An antibody Fv against cysteine proteinase inhibitor 8 of Striga asiatica

A loop tryptophan, lying beside strands rich in aromatic residues and arginines, marked the site on cysteine proteinase inhibitor 8 of Striga asiatica. All structures and binding outcomes here were computed predictions, not measurements.

Target sequence: MSCCGSSSSCSVGSSGRVPWKPILKPRDSKVVGFGKFAASEYSKTMASNNEYLDFKSVTQGATRQVGSRLYVWIEIRARDLGHGGSTDRWRMDLYEEGGEKYLTSATKINN

Starting Fv: VH: QVQLVQSGGGVVQPGRSLKLSCLASGYNVGFHYMNWVKQRPGRGLEWIGRIHFGIDDIHYNQDFKDRFTISRDKSKNTLYLQMNSLRPEDTAVYYCARIGLFGLDDWGQGTLVTVSS VL: DIQMTQSPSTLSASVGDRVTITCKASENIFNALSWYQQKPGKAPKLLIYGASNLQTGVPSRFSGSGSGTDFTLTISSLQPDDFATYYCGQYDFESTTFGQGTKVEVK

Numbering is sequential along each chain. The prefixes H: and L: mark the binder's heavy and light chains, and target residues have none. Initially, L:F30 and L:F93 lay against the tryptophan, W20, while L:D92 paired with R17 and R64, and H:D57 with R69.

In the mutant with F to Y at position L:30, the predicted interaction was greatly weakened. The phenylalanine had rested on W20, P22 and A62, and the mutant could not be placed reliably. A hydroxyl may have suited this nonpolar patch poorly.

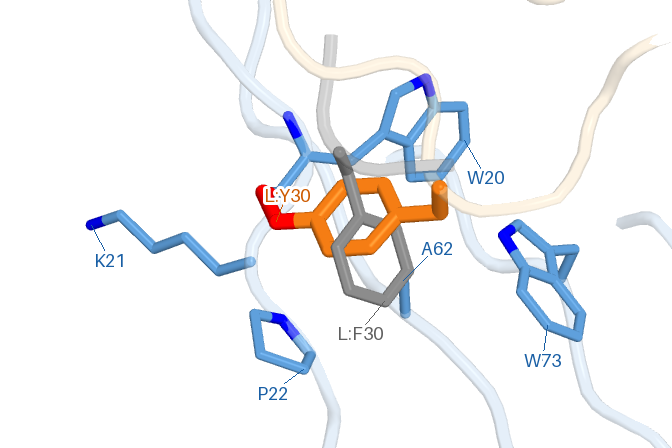
F to Y at position L:30 near W20, P22 and A62, with the old side chain gray, the new one orange and target residues blue. Only one of the repeated predictions is pictured each time, with dashes for its possible hydrogen bonds; a bond that most other predictions lack is treated as absent in the text.

With Y to F at position L:91, predicted association was strongly disfavored relative to the working design. The tyrosine had only grazed W20, R91 and D93, which did not explain why removing its hydroxyl left the binding mode uncertain.

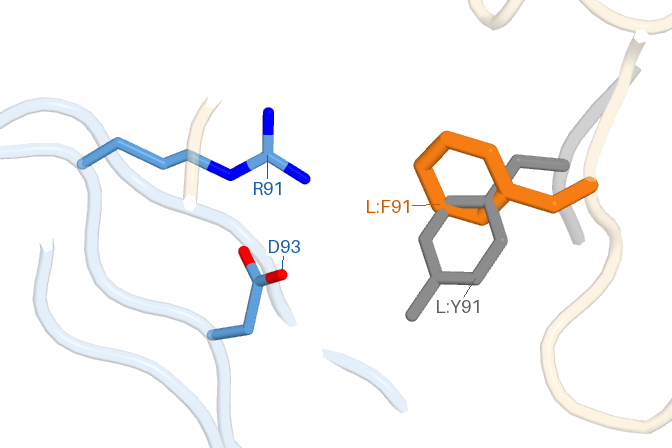
Y to F at position L:91, overlaid on the earlier pose, near R91 and D93.

The mutant with D to L at position L:92 was predicted to be a much weaker binder. Aspartate had formed salt bridges with R17 and R64, which leucine could not supply. That loss plausibly explained why no dependable complex emerged.

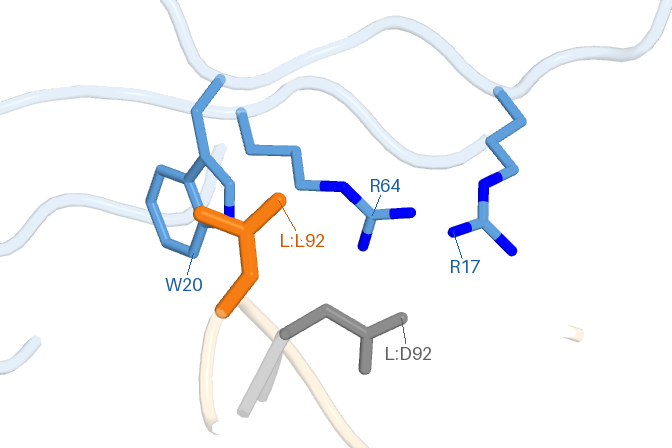
D to L at position L:92, overlaid on the earlier pose, near R17, W20 and R64.

In predicted binding, G to L at position H:100 was an improvement, and it entered the working design. Glycine had merely brushed D93, whereas leucine lay against T107, probably covering unused strand surface. Elsewhere, H:F102 and L:A32 gained contact with W20, and L:E27 with R17.

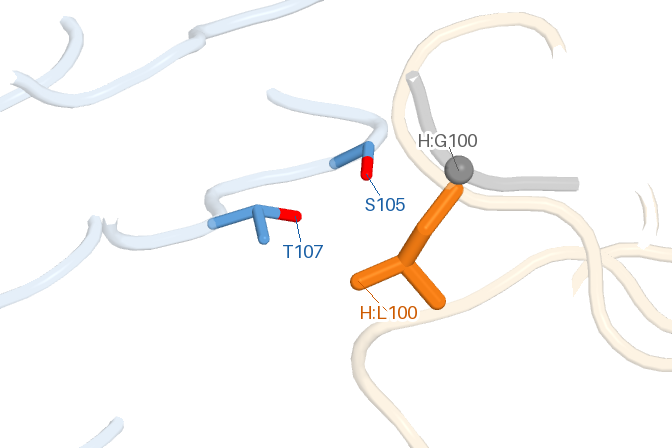
G to L at position H:100 near S105 and T107.

The result of I to L at position H:55 with I to D at position H:99 was improved predicted binding, and both were kept. Residue H:55 exchanged Y95 for Y102, while H:99 made no lasting target contact before or after. Leucine's different branching may have suited Y102, but neither edit was tested alone.

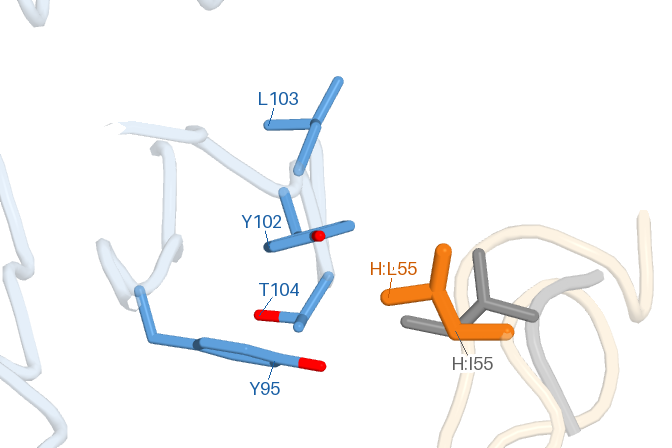
I to L at position H:55 near Y95 and Y102.

With D to E at position H:57 and F to K at position L:93, the modelled interaction was greatly weakened. The aspartate had paired with R69, and the ring had touched W20, Y71 and D93. No reliable arrangement was found. Either lengthening the acid or replacing the ring with a charge could have been responsible.

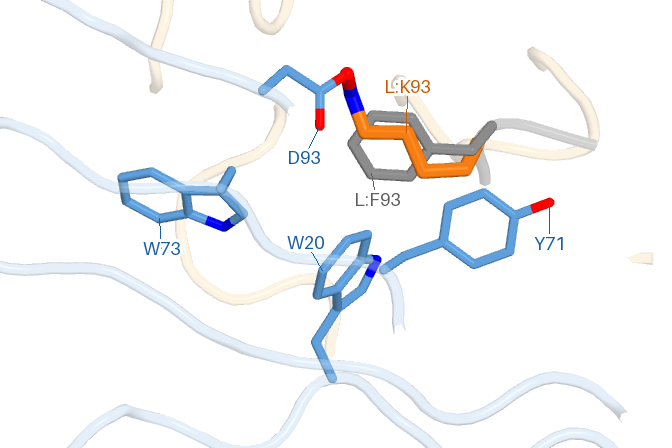
F to K at position L:93 near W20, Y71, W73 and D93.

For the mutant carrying F to K at position H:31, computed association was strongly disfavored. Phenylalanine had covered Y42, T45, M46 and L103, a largely nonpolar patch where a charge was probably costly to bury. The mutant's placement was uncertain.

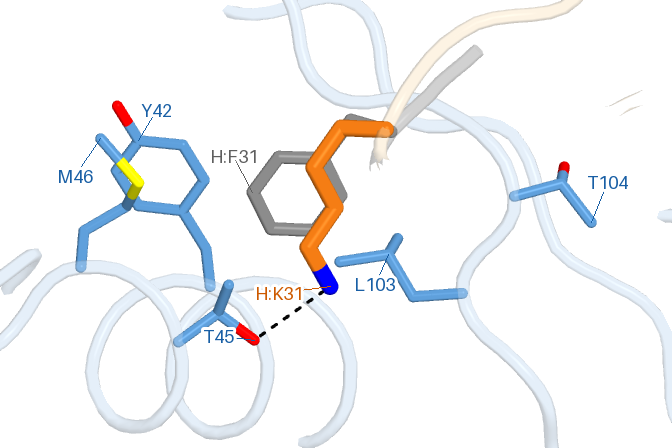
F to K at position H:31 near Y42, T45, M46 and L103.

The mutant with L to A at position H:101 and D to F at position H:105 was the stronger predicted binder and became the working design. Alanine kept leucine's contact with R91 and added a backbone hydrogen bond to T107. The new ring also met T107, where aspartate had lacked a steady partner.

The Fv shifted on the target. H:F102 left W73 and reached I109, L:N31 hydrogen-bonded to R91, and L:Y49 to the backbone of N110. H:F31 now touched only T45. The smaller side chain and the added ring may together have allowed this fit.

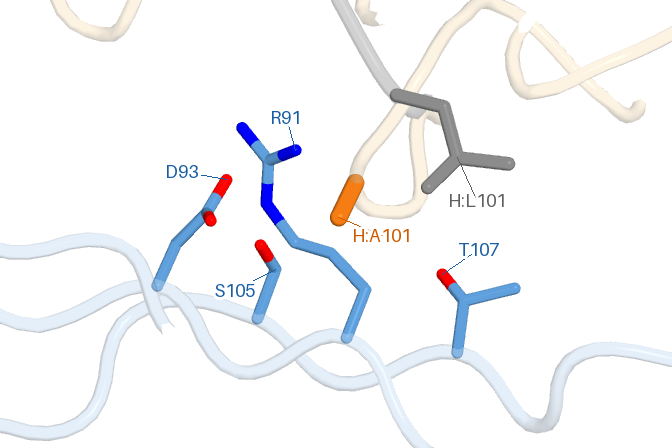
L to A at position H:101 near R91 and T107.

In predicted binding, F to L at position H:31 with A to Q at position H:101 was a large step backward. Leucine reached Y42 and M46 as well as T45. Glutamine touched T107 and bonded to the K108 backbone, but gave up alanine's R91 contact and T107 hydrogen bond. The links from H:F105 to T107, L:N31 to R91 and L:Y49 to N110 also vanished, apparently outweighing the gains.

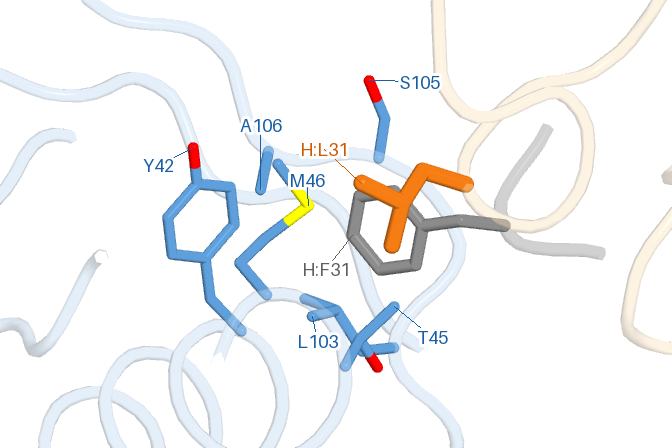
F to L at position H:31 near Y42, T45 and M46.

The outcome of L to V at position H:55 with F to S at position L:93 was far poorer predicted binding. Leucine had leaned on Y102, and phenylalanine had nestled among W20, Y71, V72, W73, D93 and L94. Both edits removed nonpolar bulk, perhaps explaining the lack of a convincing complex.

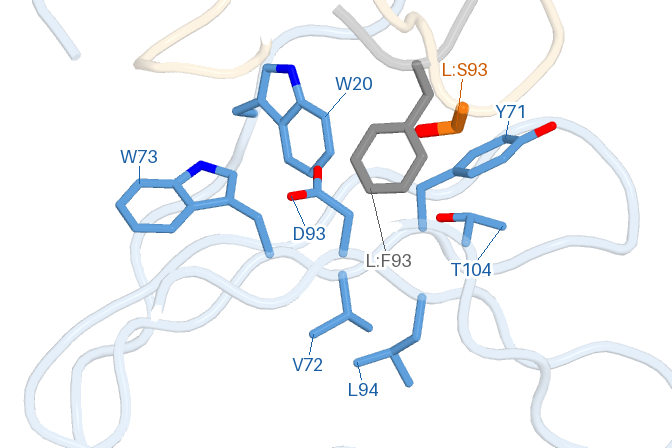
F to S at position L:93 near W20, Y71, V72 and W73.

In the mutant with F to G at position H:31, the predicted interaction was preserved, and the working design stayed unchanged. The ring's contact with T45 gave way to a faint one with T104. This tolerance suggested that glutamine at H:101 had been the costlier edit in the earlier pair.

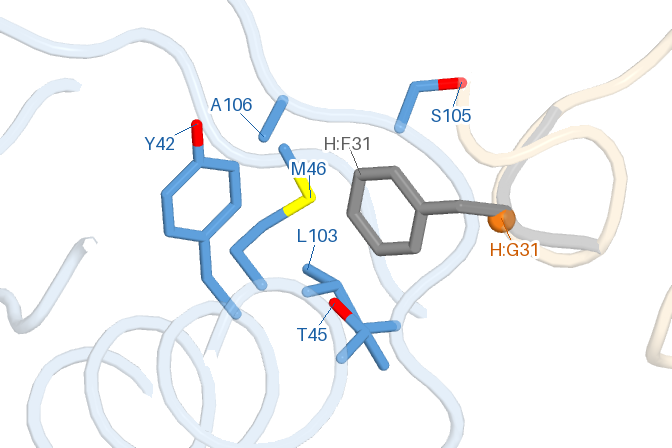
F to G at position H:31 near Y42, T45 and M46.

With Y to S at position L:91 and E to P at position L:94, modelled association was strongly disfavored. Serine lost tyrosine's light touch on D93 and S105. Proline only skimmed R64, whereas glutamate had paired with it and rested on Y71. L:D92 gained contact with W20 but also lost its bridge to R64, so the arginine's charge was probably left poorly compensated. H:F105 and L:N31 released T107 and R91.

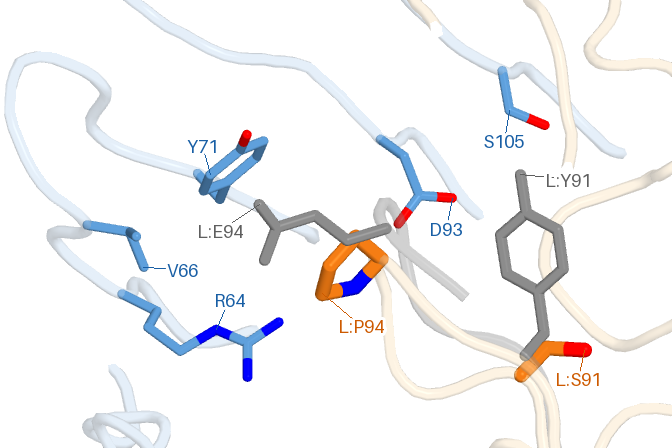
E to P at position L:94 and Y to S at position L:91 near R64, Y71, D93 and S105.

The edit F to K at position H:31, repeated on the current working design, gave neither stronger nor weaker predicted binding and was not kept. Lysine retained the T45 contact, although H:F105 left T107 and L:Y49 lost its bond to N110. The shift had presumably made H:31 peripheral, so that a charge there no longer mattered much.

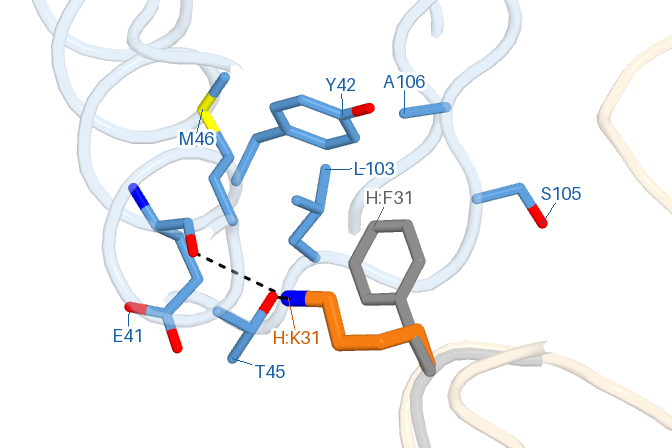
F to K at position H:31 near E41, Y42 and T45.

In computed binding, F to Y at position H:102 with F to I at position L:30 was a step backward. Tyrosine kept R91 and hydrogen-bonded to E75 but lost I109. Isoleucine held only W73, giving up W20, P22 and A62. The links from L:Y49 to N110 and L:E94 to R64 also broke, and the new bond seemingly could not compensate.

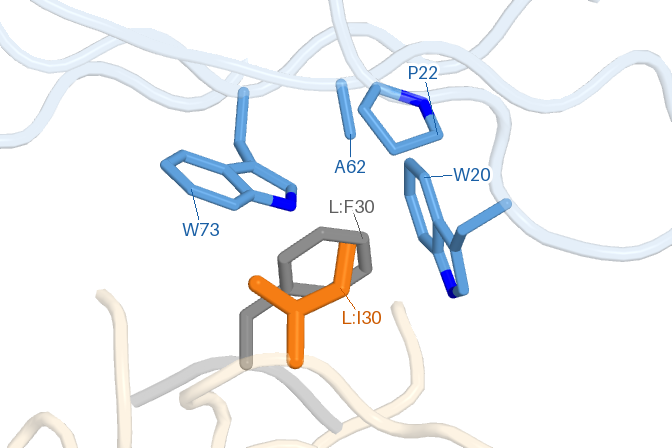
F to I at position L:30 near W20, P22, A62 and W73.

The result of F to Y at position L:93 was poorer predicted binding. The ring stayed on W20 and Y71 but lost V72, W73, D93 and L94, as though the hydroxyl kept it from seating fully. H:F105 and L:N31 also parted from T107 and R91.

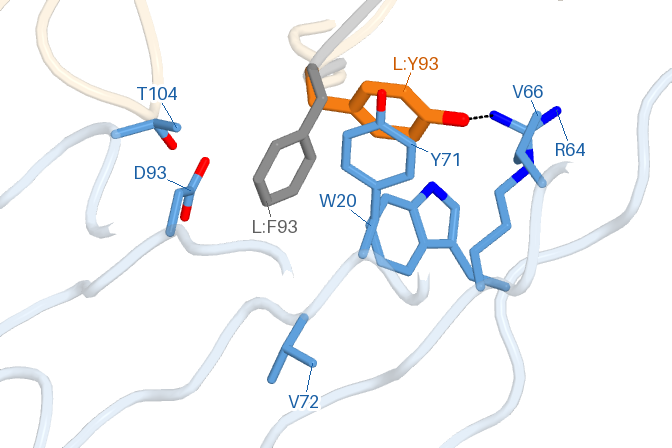
F to Y at position L:93 near W20, Y71, V72 and D93.

With E to D at position L:27 and F to G at position L:30, the predicted interaction was greatly weakened. The shorter acid traded a salt bridge with R17 for hydrogen bonds to S15 and the R17 backbone, and glycine replaced none of the ring's contacts. The Fv moved, perhaps for want of that anchor. H:A101 lost its T107 bond, and H:F102 left R91 and I109 for W73.

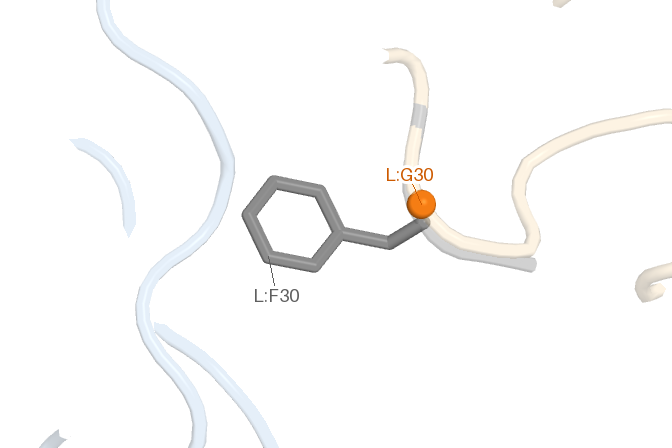
F to G at position L:30, with the old binder overlaid on the new pose and no target residue near enough to draw.

The best design combined I to L at position H:55, I to D at position H:99, G to L at position H:100, L to A at position H:101 and D to F at position H:105. It was predicted to bind far better than the start, with a confidently modelled interface.

Final Fv: VH: QVQLVQSGGGVVQPGRSLKLSCLASGYNVGFHYMNWVKQRPGRGLEWIGRIHFGLDDIHYNQDFKDRFTISRDKSKNTLYLQMNSLRPEDTAVYYCARDLAFGLFDWGQGTLVTVSS VL: DIQMTQSPSTLSASVGDRVTITCKASENIFNALSWYQQKPGKAPKLLIYGASNLQTGVPSRFSGSGSGTDFTLTISSLQPDDFATYYCGQYDFESTTFGQGTKVEVK

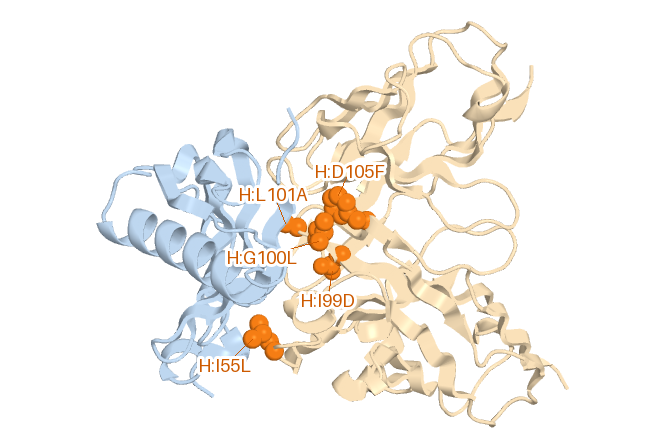
The final complex, with the target pale blue, the binder pale orange and side chains that differ from the start as orange spheres.

On this target, the predictions favored phenylalanines at L:30 and L:93 against W20 and its neighbors, and tyrosine at L:91 for reasons the contacts left unclear. They also favored acids facing the arginines, most clearly L:D92, with L:E27, L:E94 and H:D57 supported only by paired edits. Around T107 they favored leucine at H:100 and the combination of a small H:A101 with an aromatic H:F105, while H:F102 covered R91 and I109. Leucine at H:55, against Y102, was favored together with H:D99. Position H:31 accepted glycine or lysine in the final arrangement, although lysine had been costly before the shift. The changes to avoid were adding hydroxyls to the two light-chain phenylalanines, replacing those rings with small or charged residues, removing the acids, and probably enlarging H:101.